Client: The target is bacterial ferredoxin III.

Target sequence: MITGLTKGGAEWTPQFATHLDQSKCIGCGRCYKVCPRNVLDLVERELDDDNDDEDDNMMVMSLANPADCIGCGSCGRVCPKDCYTYAPA

Starting minibinder: GFLNYYYYQKGNIKIFLFYDKNGEIVIPLAIDKKKKRVKVVIFKDVTKKRVEEVKKEAIEFLKEEGLKNIKVEKIDFEEKYPSYAIIEFYFNQ

Predicted structure:
């Protein structure tokens, strides 16, 4: 388990992004802008239905490199759709 | 003064997560020793004045961490509807 410290030396456990629910994602890119690593990638949404093609549904955020996550929680703070799940690593 | 923080290191990245009186992380700061870049995100009280204050405090903090020749590379701040701001630095120590 990855642990860190408070300034005073007490142990603390960071929470890392483990899942991004793409069905909630609107492709806004806020999480991409705040992420300090190459964890996220904005990609084209896969076609899963024969619904109308809408440009507002074409892009989705992908948790492409979760191993690069530093556990800052920024992506969840900015996400308007609560797409992220976190856990210790 | 600047806030209290949690810290740890993951590979070449040294991470400081500054928190407020409620224990909420409000200013993440990541130092990438390989790329020689620092990224700071501000989530609370996001005003032009606060961004300038955090910039100055971050530079002092980074100097205490031993970084030299610290320069602001980019500030990303939307004043009309601010929910966060980003300050990026480079250094060459």
């Amino acid at each position: 388990m990855i642990t860190g410290l408070t300034k005073g030396g007490a142990e603390w456990t960071p929470q890392f992004a483990t899942h991004l629910d793409q069905s909630k994602c609107i492709g806004c890119g806020r999480c991409y802008k705040v992420c300090p690593r190459n964890v996220l990638d904005l990609v084209e949404r896969e076609l899963d239905d024969d619904n109308d093609d809408e440009d507002d549904n074409m892009m989705v955020m992908s948790l492409a490199n979760p191993a690069d996550c530093i556990g800052c929680g920024s992506c969840g703070r900015v996400c308007p759709k609560d797409c992220y799940t976190y856990a210790p690593a | 003064g600047f806030l209290n923080y949690y810290y740890y290191q993951k590979g070449n990245i040294k991470i400081f997560l500054f928190y407020d009186k409620n224990g909420e992380i409000v200013i993440p700061l990541a130092i990438d020793k390989k790329k020689k870049r620092v990224k700071v995100v501000i989530f609370k009280d996001v005003t032009k004045k606060r961004v300038e204050e955090v910039k100055k405090e971050a530079i002092e903090f980074l100097k205490e961490e031993g970084l030299k020749n610290i320069k602001v590379e980019k500030i990303d701040f939307e004043e009309k509807y601010p929910s966060y701001a980003i300050i990026e630095f480079y250094f060459n120590q």

None of these binders has been made or tested, so every structure and outcome here is a prediction.

How does the candidate N4L+F43A compare with the start, our reference?

Consultant: It is inferior by the score. The binder's loop residue Phe43 lies against target Ser74, Arg77 and Val78, while alanine reaches only Arg77. Leu4 loses a faint touch on target Lys7, and binder Glu24 loses its salt bridge to Arg77. The missing ring is the likelier cause, though the mutations are not separated.

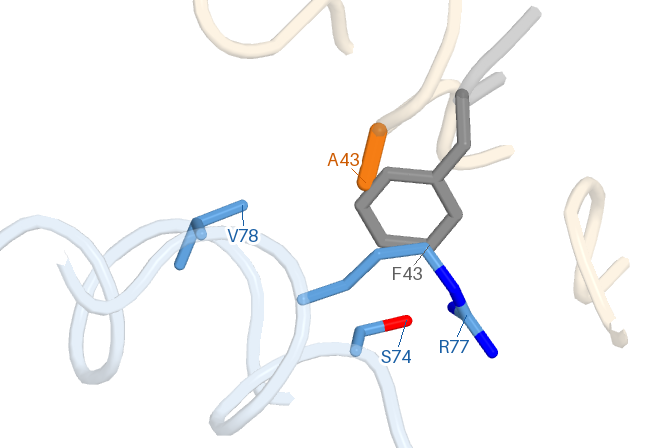
F43A beside target Ser74, Arg77 and Val78, with the old side chain gray, the new one orange and target residues blue. Here and below, any dashes link polar atoms that lie close in one sampled model; the discussion ignores those that don't recur across predictions.

Client: What about I13T+I15V+Y84D+I86F?

Consultant: The score is about level, so the reference stays. In the binder's second strand, Thr13 hydrogen-bonds to target Arg37, and both it and Val15 meet target Ile70. In the sixth, positions 84 and 86 both let go of target Val34. Gains and losses may cancel.

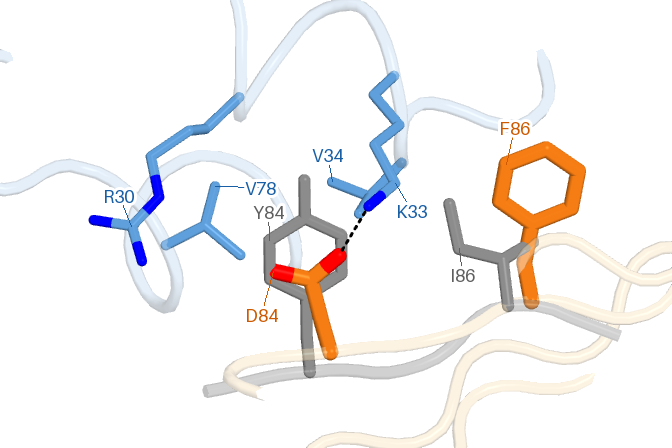
Y84D+I86F with target Arg30, Lys33, Val34 and Val78.

Client: And Y6H+E24D+I25V+I86L?

Consultant: By the score, that candidate is inferior. Binder His6 keeps the tyrosine's partners and Val25 still holds target Arg77, but the shorter Asp24 gives up its salt bridge to that arginine. Leu86 leaves target Val34 and only grazes Lys33. Either loss could matter.

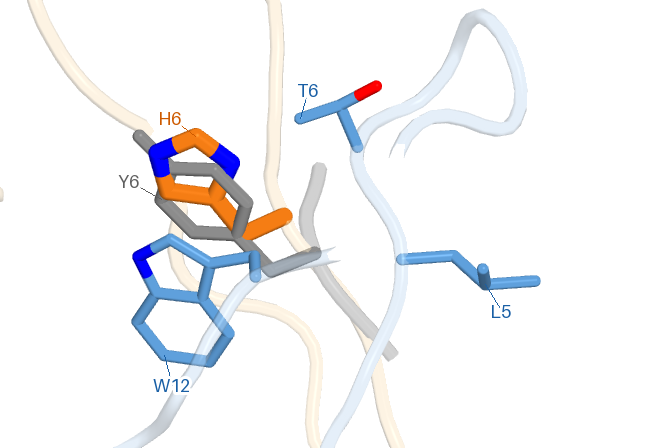
Y6H with target Leu5, Thr6 and Trp12.

Client: What does K80D do alone?

Consultant: It is superior by the score and becomes the reference. Lys80, in a binder loop, has no lasting contact, whereas Asp80 hydrogen-bonds through its backbone to target Arg30. Binder Glu78 and Pro82 also engage that arginine. Replacing a positive charge with a negative one plausibly lets the whole loop approach it.

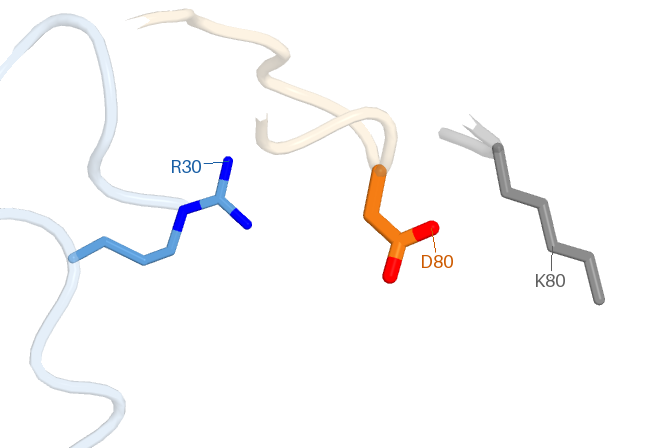
K80D near target Arg30, with the old binder laid onto the new pose.

Client: How does N4S+I15V+P28V+P82V fare on top of that?

Consultant: This candidate is superior by the score, and all four mutations carry forward. In the third strand, Val28 settles against target Cys72, which proline only brushes. Val82 keeps the backbone bond to target Arg30 but loses Val78 and Pro80, while binder positions 4 and 15 change little. Closer packing at Cys72 may help, but no single mutation can take the credit.

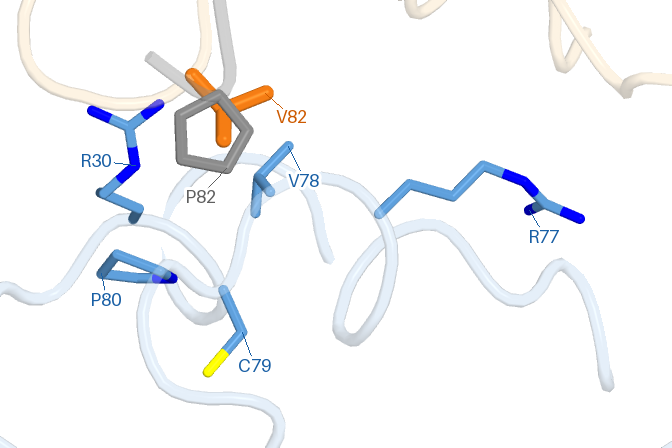
P82V among target Arg30, Val78, Pro80 and their neighbors.

Client: What happens with F43W+E78K?

Consultant: It comes out far inferior by the score. The bulkier Trp43 retains target Arg77 but loses Ser74 and Val78. In the reference, binder Glu78 forms a salt bridge with target Arg30, and lysine replaces that with a like charge. Both poor fit and repulsion could contribute.

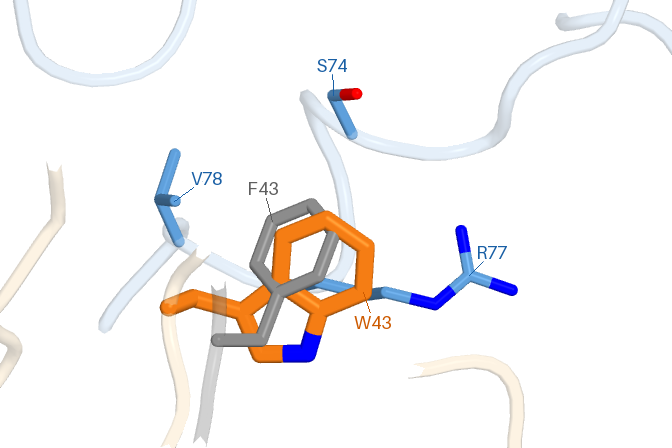
F43W with target Ser74, Arg77 and Val78.

Client: And Y7K+Y8G+V15S+L17M?

Consultant: Far inferior by the score. Tyr8, in the binder's first strand, rests against target Trp12, Pro14 and Ile70 and hydrogen-bonds to the backbone from Ile70 to Cys72. Glycine does none of this. Binder Lys7 keeps only its backbone bond, Ser15 scarcely reaches Ile70, and Met17 preserves the leucine's contacts. Uncovering this hydrophobic patch is the probable cost.

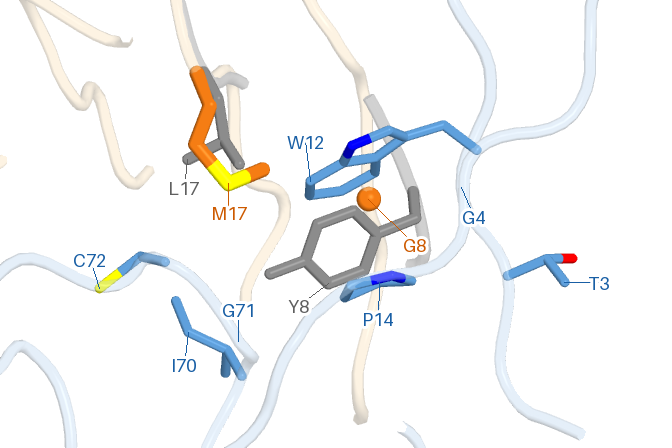
Y8G+L17M with target residues including Trp12, Pro14, Ile70 and Cys72.

Client: What about Y6W by itself?

Consultant: The score rates it inferior. Tryptophan meets target Thr6 and Trp12 just as the binder's tyrosine does, so the contacts do not explain the drop.

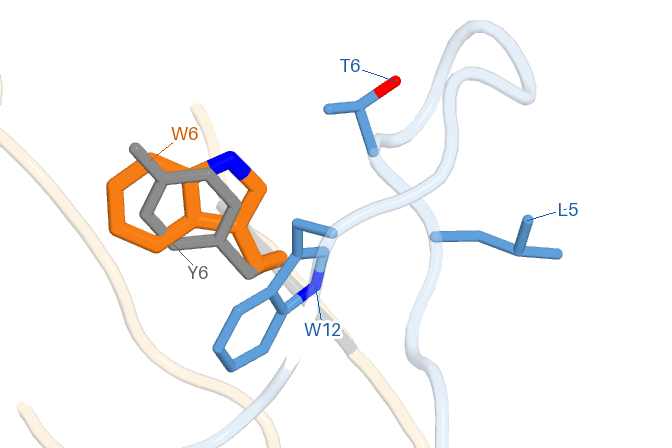
Y6W with target Leu5, Thr6 and Trp12.

Client: How does Y7F+A85G compare?

Consultant: It is superior by the score, and both mutations join the reference. Phe7 keeps the backbone pairing with target Leu5 and the contact with Leu5 and Thr6, so the hydroxyl seems dispensable. Binder position 85 has no stable contact either way. Some hydrogen bonds elsewhere even disappear, including that from binder Asp80 to target Arg30, leaving the gain unexplained.

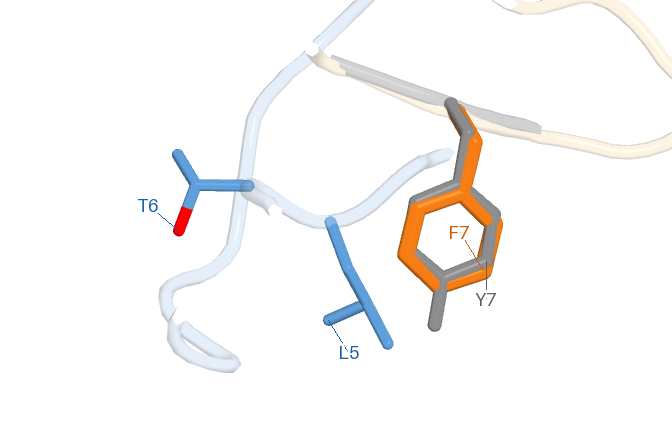
Y7F beside target Leu5 and Thr6.

Client: What does K10L do?

Consultant: It leaves the score essentially unchanged and is not kept. Binder Lys10 lies along target Ile2 and Phe16 and hydrogen-bonds to the backbone of Ala67 and Cys69. Leucine loses those bonds but adds target Ile70, apparently an even trade.

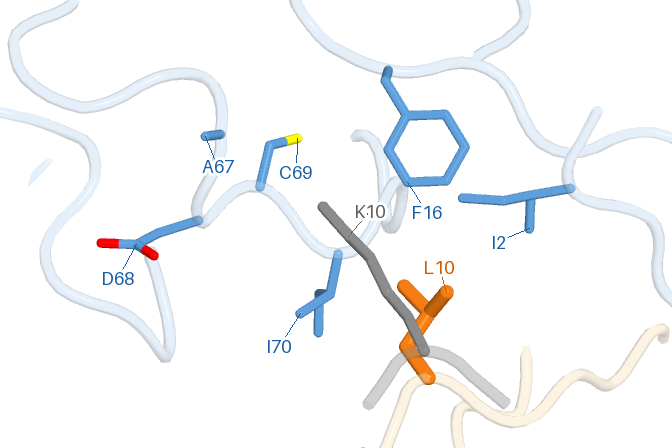
K10L with target Ile2, Phe16 and Ala67 through Ile70.

Client: And F7L+Q9S?

Consultant: That roughly ties by the score, so the reference stands. Leu7 loses the ring's packing against target Leu5 and Thr6 but keeps the backbone bond to Leu5. Ser9, like glutamine, only skims target Ile2. Strand pairing may matter more here than the ring.

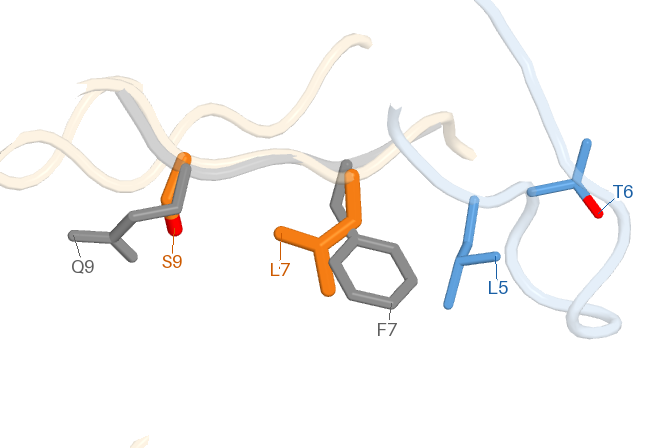
F7L+Q9S with target Leu5 and Thr6.

Client: What is the result for I86E?

Consultant: By the score it is far inferior. Ile86, in the binder's sixth strand, covers Lys33 and Val34 on a target helix. Glutamate keeps only Lys33, without forming a salt bridge, and binder Lys39 loses its bond to the backbone of target Cys35. Phenylalanine at 86 also loses Val34 in a candidate that holds level, so placing a charge at this nonpolar spot may be the larger problem.

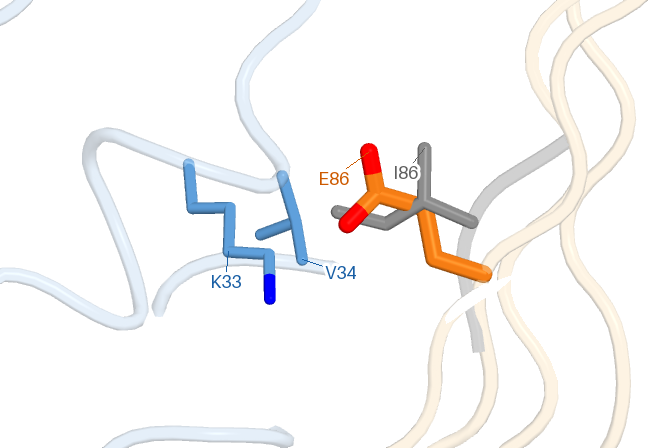
I86E beside target Lys33 and Val34.

Client: How about Y6F+Y8S+I13Q+V28Y?

Consultant: It is inferior by the score, and the binder shifts on the target. Ser8 holds nothing, Phe6 leaves target Thr6 and Trp12, and binder Phe7 loses its pairing with target Leu5. Gln13 forms new hydrogen bonds to target Pro36 and Arg37, and Tyr28 to target Val34, but these seem not to repay the loosened first strand.

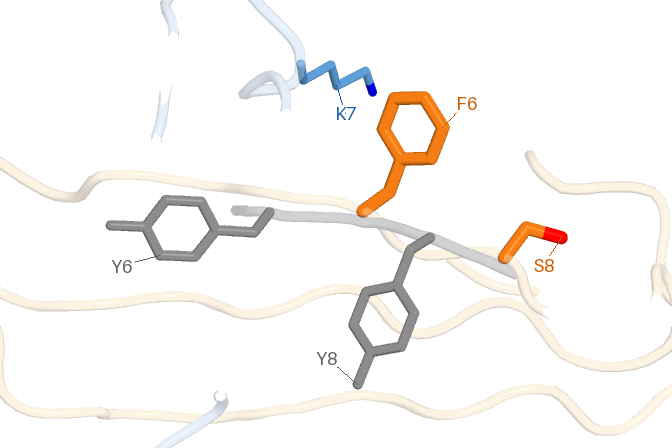
Y8S+Y6F near target Lys7, with the old binder laid onto the new pose.

Client: And Q9E+K10S+A30G+V41I?

Consultant: The score puts it far inferior to the reference. Ser10 loses the lysine's hydrogen bonds and, unlike leucine, offers no packing against target Ile2 and Phe16. Binder Glu9 and Gly30 drop marginal contacts, while Ile41 still meets target Val34. Position 10 is the main suspect, though it is not isolated.

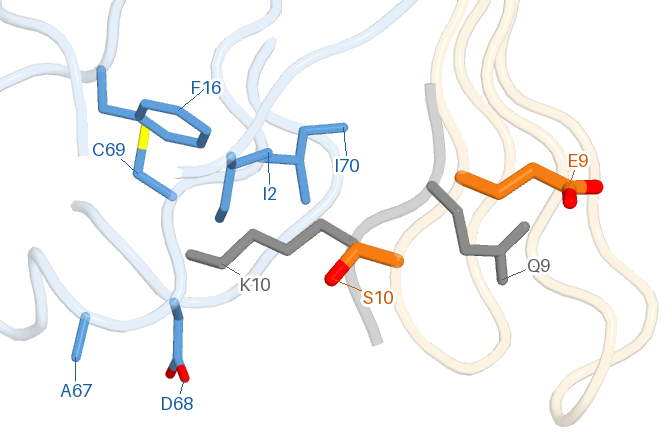
K10S+Q9E with target Ile2, Phe16 and Ala67 through Ile70.

Client: What does S4A+F43W give?

Consultant: A far inferior candidate by the score. Ala4 loses only a slight touch on target Lys7. Trp43 gains target Gly73 and a hydrogen bond to Ser74, but leaves Val78. Both Trp43 candidates lose that valine, suggesting that the larger ring sits poorly on this helix.

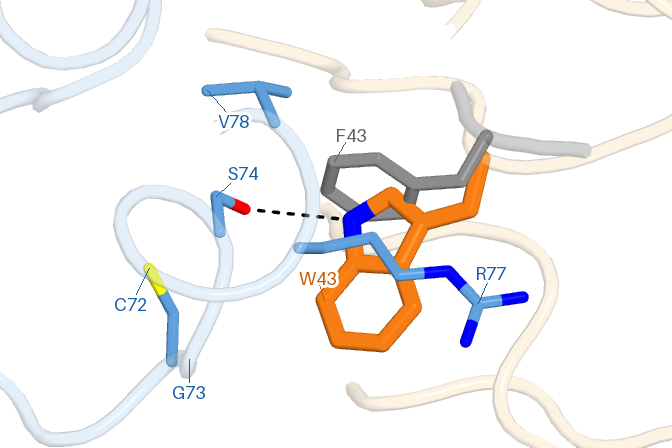
F43W with target Cys72, Gly73, Ser74, Arg77 and Val78.

Client: How does Y6I+L17I do?

Consultant: It ranks inferior by the score. Ile6 keeps target Thr6 and Trp12 and adds Gly4 and Leu5, and Ile17 keeps target Trp12 and Cys72. Binder Phe7 slips off Thr6, but otherwise the contacts offer little explanation. Touching more residues need not mean fitting better.

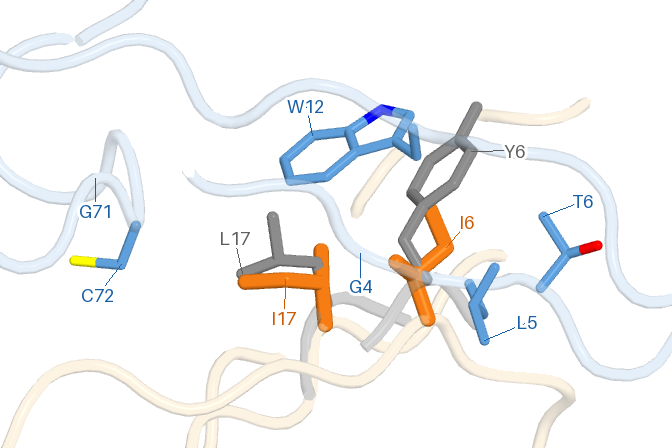
Y6I+L17I with target residues including Gly4, Thr6, Trp12 and Cys72.

Client: What about Y6W+F7E+V41E+D80Y?

Consultant: Inferior by the score. Glu7 keeps only its backbone bond to target Leu5, Tyr80 has no hold on target Arg30, and binder Tyr5 loses its pairing with target Lys7. Glu41 does add a hydrogen bond to target Ser74. Since Y6W is inferior alone, the share of the other mutations is uncertain.

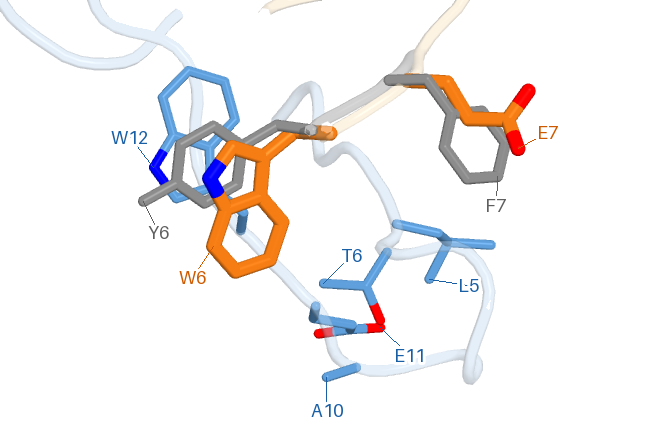
Y6W+F7E with target Leu5, Thr6 and Ala10 through Trp12.

Client: And F43Y?

Consultant: That mutation is inferior by the score. Tyr43 keeps target Ser74, Arg77 and Val78 and adds a hydrogen bond to Ser74, so lost contacts are not the reason. Perhaps the bond does not repay the cost of taking the hydroxyl out of water.

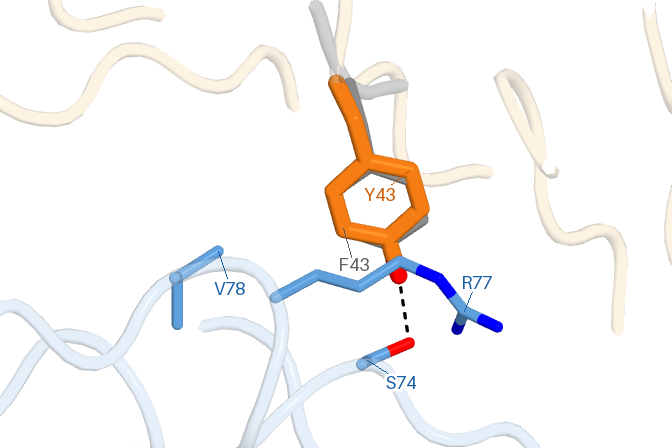
F43Y beside target Ser74, Arg77 and Val78.

Client: Which design is best overall?

Consultant: The one carrying K80D, N4S+I15V+P28V+P82V and Y7F+A85G. It is far superior to the start by the score, and its interface is predicted with confidence.

Final sequence: GFLSYYFYQKGNIKVFLFYDKNGEIVIVLAIDKKKKRVKVVIFKDVTKKRVEEVKKEAIEFLKEEGLKNIKVEKIDFEEDYVSYGIIEFYFNQ

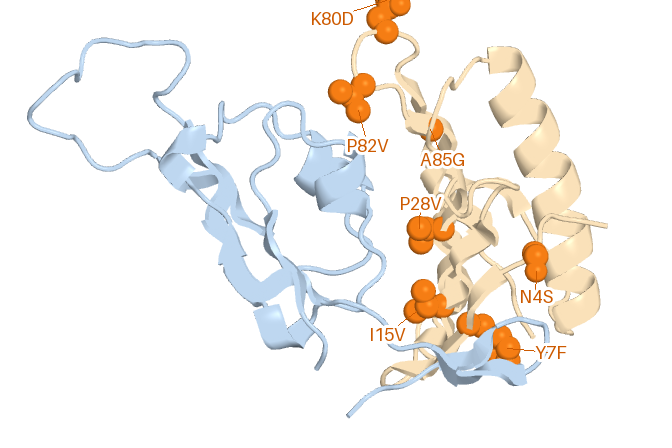
The final complex, with the target pale blue, the binder pale orange and side chains that differ from the start as orange spheres.

Client: So what does this target want from a binder?

Consultant: The predictions favor a first strand whose positions 5 and 7 pair with the backbone of target Lys7 and Leu5. On that strand they favor tyrosine at 6 against target Trp12, and tyrosine at 8 over target Trp12, Pro14 and Ile70. Position 7 accepts phenylalanine or leucine, and position 10 accepts lysine or leucine, both long enough to reach target Ile2 and Phe16. The best design extends this nonpolar face with Val15, Leu17 and Val28 around target Ile70 and Cys72.

Against the target's helices, they favor phenylalanine at 43, reaching target Val78, and isoleucine at 86, covering target Val34. Near target Arg30 they prefer aspartate to lysine at binder position 80.

They disfavor glutamate at 86, tryptophan at 6 and tyrosine at 43, each shown alone. With less certainty, because other mutations come along, they also disfavor small residues at 8 and 10, alanine or tryptophan at 43, and lysine at 78.